The surface this antibody Fv covered on its target, a bacterial thioesterase, was a stretch of beta strands with loops along the edge. Valines, a leucine, a phenylalanine and a proline made part of it greasy, while serines and charged side chains lay among and around them.

Target sequence: MSTLQTEIEIRFSDLDAYGHVNNATFFTYLETARVKLFQERFADLMQRGILFLVVEASCRYLKPIGLNDRLLIDIRTEKIGRSSFTLGYRMHNGADTTFAQAQTVMVCFDQKRQKPTELPEDFRLDLNSATESSPVPE

Starting design: VH: QVQLVQSGAEVKKPGASVKVSCKAFGYTFTSYLIHWVRQAPGQGLEWVGWILPSYGITNYAQKFQGRVTMTRDTSISTAYMELSRLRSDDTAVYYCARMDYWVDKLDIWGQGTMVTVSS VL: DIQMTQSPSSVSASVGDRVTIACRASESVGDDLNWYQQRPGKAPQLLIYAATKLQSGVPSRFSGSGSGTDFTLTINSLQPEDFATYYCQQEDFLGSTFGGGTKLEIK

Co-folded model of the target and the binder:
Amino acid sequence: MSTLQTEIEIRFSDLDAYGHVNNATFFTYLETARVKLFQERFADLMQRGILFLVVEASCRYLKPIGLNDRLLIDIRTEKIGRSSFTLGYRMHNGADTTFAQAQTVMVCFDQKRQKPTELPEDFRLDLNSATESSPVPE
Amino acid sequence: QVQLVQSGAEVKKPGASVKVSCKAFGYTFTSYLIHWVRQAPGQGLEWVGWILPSYGITNYAQKFQGRVTMTRDTSISTAYMELSRLRSDDTAVYYCARMDYWVDKLDIWGQGTMVTVSS
Amino acid sequence: DIQMTQSPSSVSASVGDRVTIACRASESVGDDLNWYQQRPGKAPQLLIYAATKLQSGVPSRFSGSGSGTDFTLTINSLQPEDFATYYCQQEDFLGSTFGGGTKLEIK
């Protein structure tokens, strides 16, 4: 299984006046990484009427990101519940720099019923394989 | 101090409605679920439902579906539970409790609100 | 819906005794199992979360074990303040189910 990692393109419009990515944009990058890495599964689940609601997110900012930085995001599964799961994120340059560490708590949601629902078993298996992601070097 | 403070005891007649409030102090109200749990005299704990204050999304136990309404006012950090068409077996202490999203635990409970339904 | 079966419904014990309380879920709940203590006239207080983790401020004589469907709360060397009712609870966004409770009484 390939590592759950994707590269994010930093856009000039993401930068503040000091040439650094705005802290709020880090959450947009986390969302982009989730979509890129789970795109086929999310599309399948949406056809089945299943969506994910982010109920909590946190980000620890370690180093600023500039336009010329390479930005990689690793995603790992940190917890799997009956209807919820927690993803961990590491934002880094593929070498010795970690820009941020983050987490999101996600709830499986039945769109038609407008209620939480159990994680589909096939998605639970995908989440379990993500707990084995390669560690990011210190 | 982190706490949940509930409205005072209520005495109601069968067929009436009751609305219990739960005001949050010392934490960001919209960052936790609020659960409602009741306990009839001499009985165990029974889950009534929860509300997600940030979105206003609710989830009710099936036995209360159609009789319970949970709401919130985020401007005053307060959750509400309204139970309608009261019966004598709705007599209970009603607790609110917050749920930690990260760990799925009810770590802070309100003091309870006694609701008595009698003819 | 998940049913939580708690046993025994009551137990008599002396200060210094070791007591175990069992909780069984009708289907696997992983580690989404909490334990609460309730003293008469008071709101429940969290003791154990995620089946085995001790809540901050709870004495180390309390411990939880199990996963899936079978869970146990153990109280080592009972103290006078431990005589109360204990509840297990399955908790997640789908809902919550409590066990029937175990009343721990002084012998």

Nothing here was measured at the bench: both structures and outcomes are computer predictions. HC and LC mark residues of the binder's heavy and light chains, and residues with neither label belong to the target. Numbering runs sequentially along each chain, without an antibody scheme. Each variant was built on the running best and compared with it.

The first variant, HC Trp102Arg, ranked about level with the start and was not kept. In CDR-H3, the tryptophan had lain across target Glu56, Ala57, Ser58, Thr86, Gln103 and Val105. Arginine touched only Glu56, and HC Asp100 now sat near that same negative residue. A favorable charge on the arginine may have offset the lost packing.

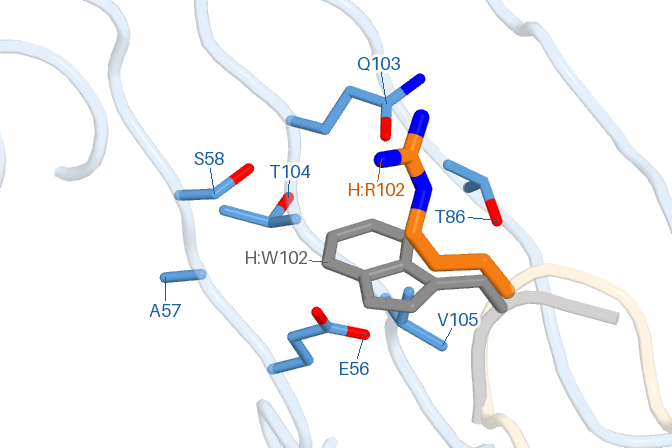
HC Trp102Arg, with the old side chain in gray, the new one in orange, and target residues including Glu56, Ser58 and Val105 in blue. The close-ups each come from a single predicted structure, whose polar contacts are dashed; the discussion ignores those that don't recur across predictions.

Combining HC Tyr55Gly, HC Trp102Gln and LC Phe93Glu sent computed binding sharply down. The tyrosine had rested on Leu53 and hydrogen-bonded to the Val54 backbone, while the phenylalanine had met Ser84, Val107 and Pro116. With three aromatic rings gone, the binder could not be placed reliably, and no single mutation could be blamed.

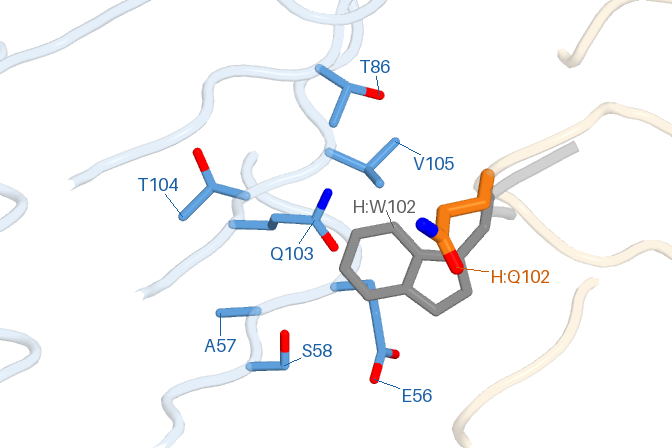
HC Trp102Gln, overlaid on the earlier pose near target Glu56, Gln103 and Val105.

LC Leu94Phe was predicted to bind far worse. This CDR-L3 leucine had nestled among Arg82, Ser83, Pro116, Thr117 and Glu118. The variant had no dependable pose, but since both side chains are hydrophobic, the ring's bulk or flat shape was the likelier problem.

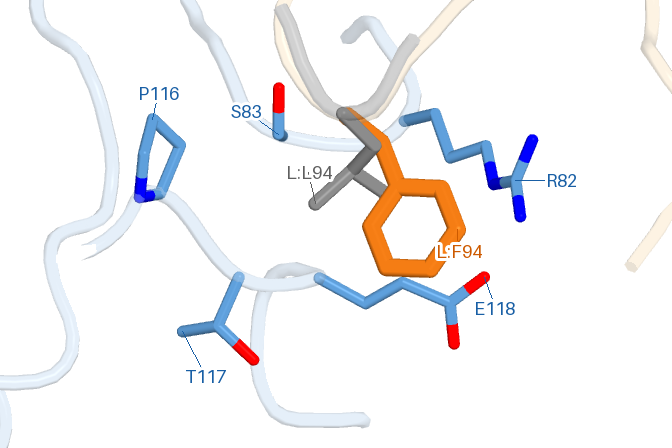
LC Leu94Phe beside target Arg82, Ser83 and Pro116.

HC Tyr101Met ranked higher and became the running best. Methionine lay against Val55 and Glu56, as tyrosine had, while neighboring HC Trp102 lost its contact with Thr86. The contacts did not explain the gain, though a flexible side chain may have fitted the strand more comfortably than a rigid ring.

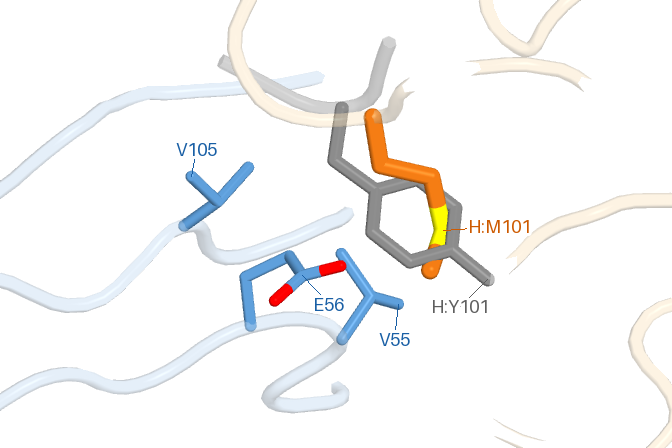
HC Tyr101Met with target Val55, Glu56 and Val105.

A variant carrying HC Thr58Pro, LC Val29Ile and LC Phe93Leu was a much poorer predicted binder, with an uncertain position on the target. The threonine's backbone had hydrogen-bonded to Lys115, an arrangement proline could have distorted. The valine had made no steady target contact, whereas the phenylalanine sat against Val55, Ser84 and Val107 in the running best.

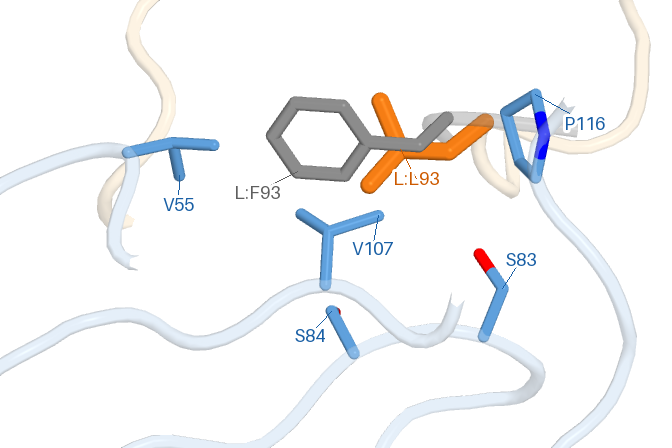
LC Phe93Leu from the triple variant, near target Val55, Ser84 and Val107.

On its own, LC Phe93Leu also ranked far lower. This mutation was therefore enough to lose a reliable pose without the other two. Leucine kept the hydrophobic character, but probably could not cover Val55 and Val107 as the broad ring had.

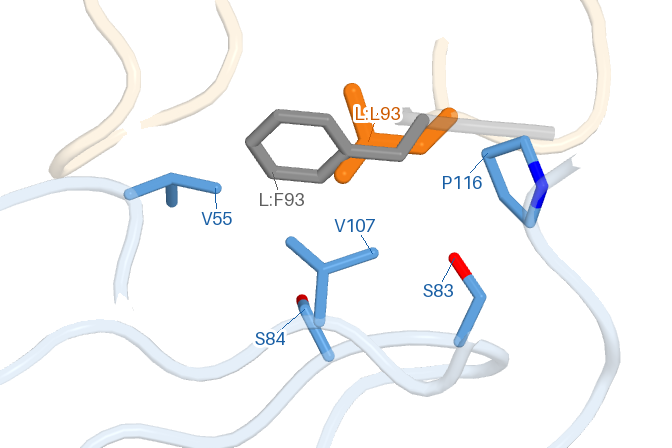
LC Phe93Leu alone, with target Val55, Val107 and Pro116.

With HC Met101Thr, HC Trp102Glu and LC Leu94Val, computed binding fell steeply. No clear pose emerged. The mutations shortened side chains that had touched both the Val55 strand and the Arg82 loop. They also put a negative charge where tryptophan had been hydrogen-bonding to Glu56, a plausible source of repulsion.

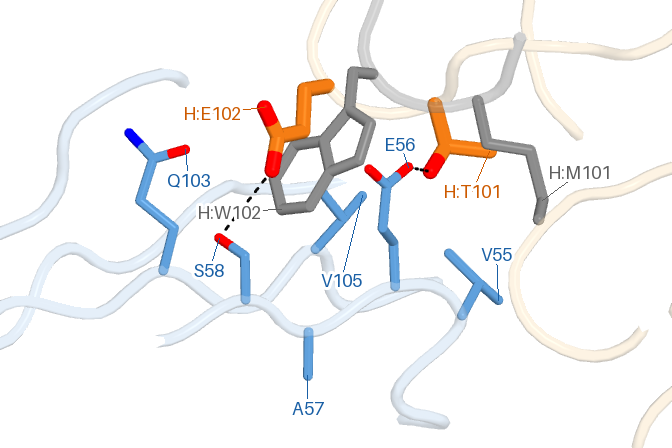
HC Trp102Glu and HC Met101Thr near target Val55, Glu56 and Gln103.

LC Phe93Glu was expected to be a much weaker binder. Its new contacts could not be trusted, but the old ones suggested a reason: a carboxylate buried against Val55 and Val107 would have to shed water for little in return.

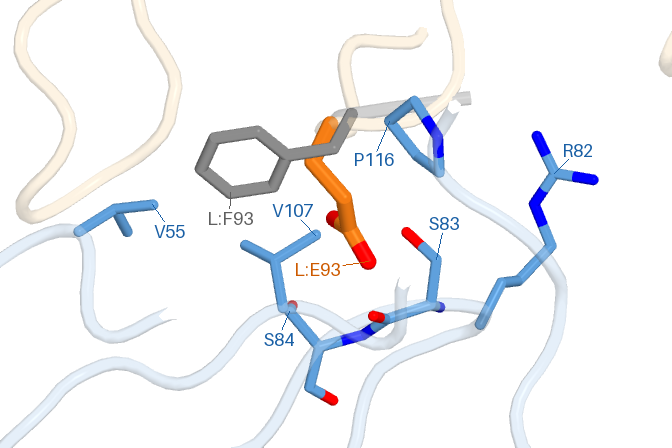
LC Phe93Glu, laid onto the earlier pose among target Val55, Ser84 and Val107.

One position earlier in the loop, LC Asp92Tyr was predicted to bind far worse. Aspartate had formed a salt bridge with Arg82, and the variant found no convincing placement. Loss of the charge pair, the added bulk, or both could have been responsible.

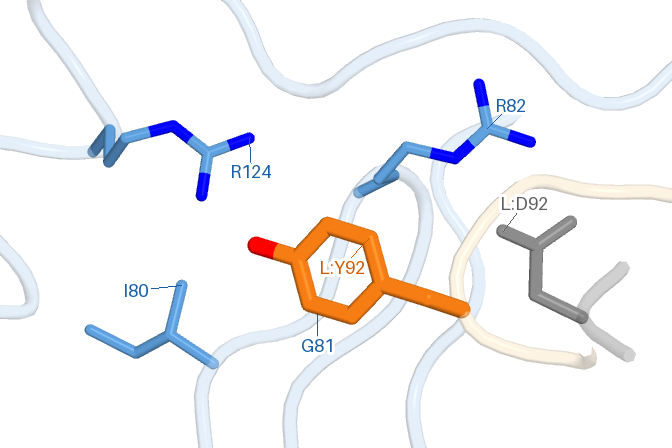
LC Asp92Tyr, superimposed on the earlier pose beside target Gly81 and Arg82.

Together, HC Trp102Glu, LC Phe93Tyr and LC Leu94Tyr ranked far below the running best. The pose was unresolved, and each mutation offered a possible cause: an acid near Glu56, a hydroxyl near the target's valines, and a large ring where leucine had fitted against Ser83 and Pro116.

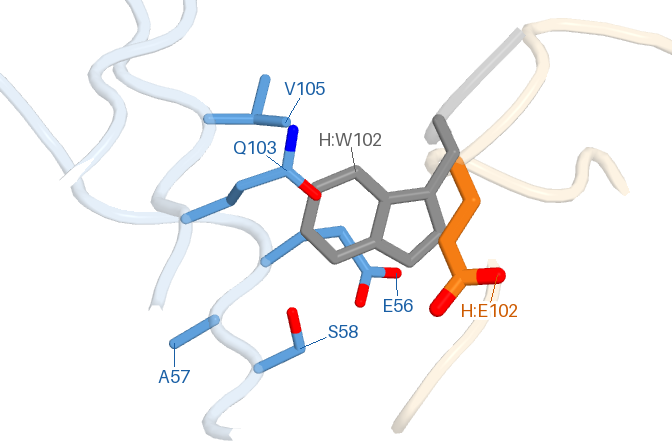
HC Trp102Glu, placed on the earlier pose with target Glu56, Ser58 and Gln103.

The combination of HC Tyr55Leu, LC Leu33Phe and LC Glu91Asn was a better predicted binder, and all three mutations were carried forward. The new CDR-H2 leucine kept the contact with Leu53 but gave up the hydrogen bond to the Val54 backbone. Neither LC position touched the target steadily, before or after, so any effect from them was probably indirect. The gain could not be assigned to one mutation.

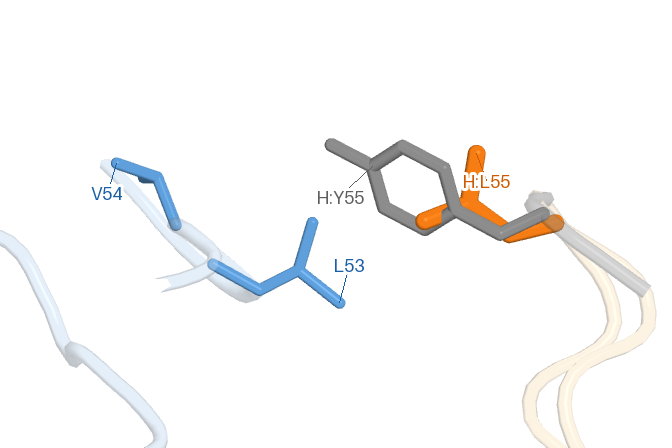
HC Tyr55Leu next to target Leu53 and Val54.

Computed binding with HC Asp104Leu went up, making this variant the running best. The aspartate had formed a salt bridge with Lys79 in the starting design, but by now only grazed it, as did the leucine. The contacts left the improvement unexplained, although removing a poorly paired charge may have helped.

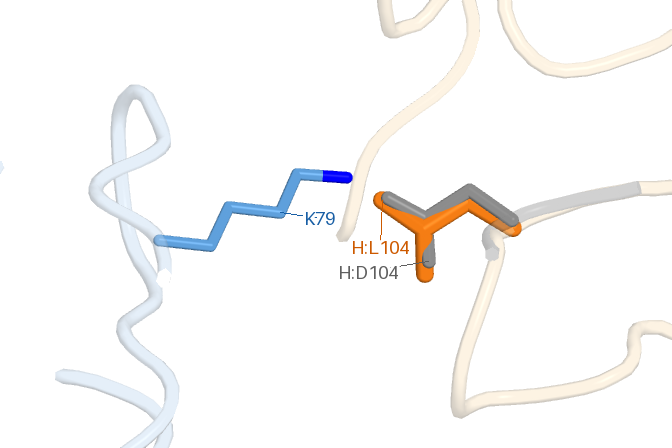
HC Asp104Leu and target Lys79.

HC Ile57Leu, HC Leu104Tyr and LC Asp92Ser together were expected to make a far weaker binder. HC Leu57 still met Phe109, HC Tyr104 hydrogen-bonded to Ser84, and LC Ser92 replaced the Arg82 salt bridge with a hydrogen bond. Elsewhere, new packing appeared on Val55, Thr86 and Arg82, but HC Met101 left Glu56, HC Trp102 left Ser58, and LC Ile2 left Arg82. The missing salt bridge was a reasonable suspect, given LC Asp92Tyr, but was not isolated here.

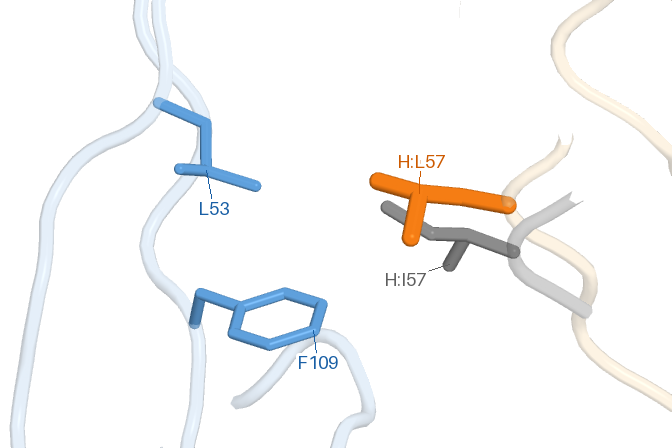
HC Ile57Leu with target Leu53 and Phe109.

A variant with HC Ser31Asn, HC Leu55Met and LC Phe93Asn ranked much lower and had no trustworthy pose. The serine had only brushed Glu56, and the leucine had rested on Leu53. The phenylalanine had spanned Val55, Ser84, Val105 and Val107, a patch that a small polar amide would probably cover poorly, though the other mutations may have contributed.

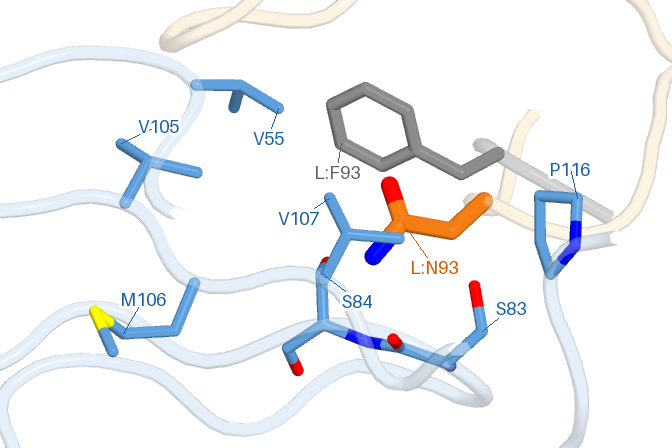
LC Phe93Asn, overlaid on the earlier pose near target Val55, Val105 and Val107.

LC Phe93Gln alone caused a large drop in computed binding. The binder's placement again became uncertain. Glutamine is neutral, so charge could not be the whole story at this position; loss of the ring was what it shared with the glutamate and leucine variants.

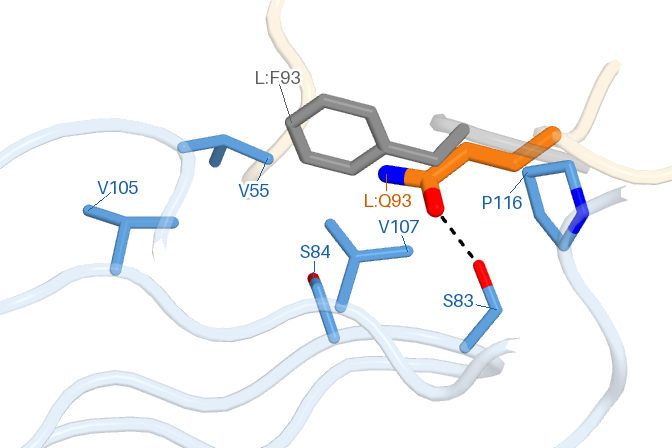
LC Phe93Gln among target Val55, Ser84, Val105 and Val107.

With LC Glu27Thr, LC Phe93Val and LC Leu94Thr, the Fv was predicted to bind much worse. The glutamate had scarcely reached Arg82, but the other two residues had covered the valine patch and the space by Pro116. Their short, branched replacements may have left gaps, though there was no reliable pose to confirm it.

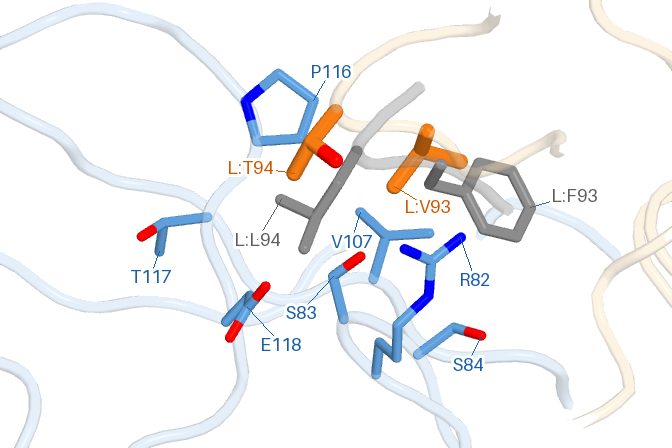
LC Phe93Val and LC Leu94Thr near target Arg82, Val107 and Pro116.

The best design overall carried HC Tyr55Leu, HC Tyr101Met, HC Asp104Leu, LC Leu33Phe and LC Glu91Asn. It ranked far above the start, and its interface was predicted with moderate confidence.

Final design: VH: QVQLVQSGAEVKKPGASVKVSCKAFGYTFTSYLIHWVRQAPGQGLEWVGWILPSLGITNYAQKFQGRVTMTRDTSISTAYMELSRLRSDDTAVYYCARMDMWVLKLDIWGQGTMVTVSS VL: DIQMTQSPSSVSASVGDRVTIACRASESVGDDFNWYQQRPGKAPQLLIYAATKLQSGVPSRFSGSGSGTDFTLTINSLQPEDFATYYCQQNDFLGSTFGGGTKLEIK

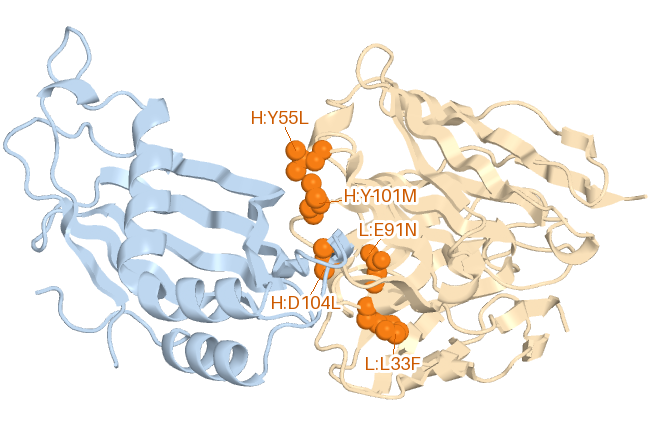
The final complex, with the target in pale blue, the binder in pale orange, and side chains that differ from the start as orange spheres.

Against this thioesterase, the predictions most clearly favored a particular run of CDR-L3 residues: LC Asp92 to pair with Arg82, LC Phe93 to cover Val55, Val105 and Val107, and LC Leu94 to fit between the Arg82 loop and Pro116. In the best design, LC Asp31 and LC Asp32 also formed salt bridges with Lys79, though neither was varied.

On the heavy chain, the predictions favored methionine over tyrosine at position 101, against Val55 and Glu56, and leucine over aspartate at position 104. HC Trp50, HC Leu55 and HC Ile57 supplied hydrophobic contacts with Pro116, Leu53 and Phe109, respectively, while HC position 102 accepted either tryptophan or arginine beside Glu56. The changes to avoid were a smaller or polar side chain at LC 93, an aromatic ring at LC 94, and probably any loss of the acid at LC 92.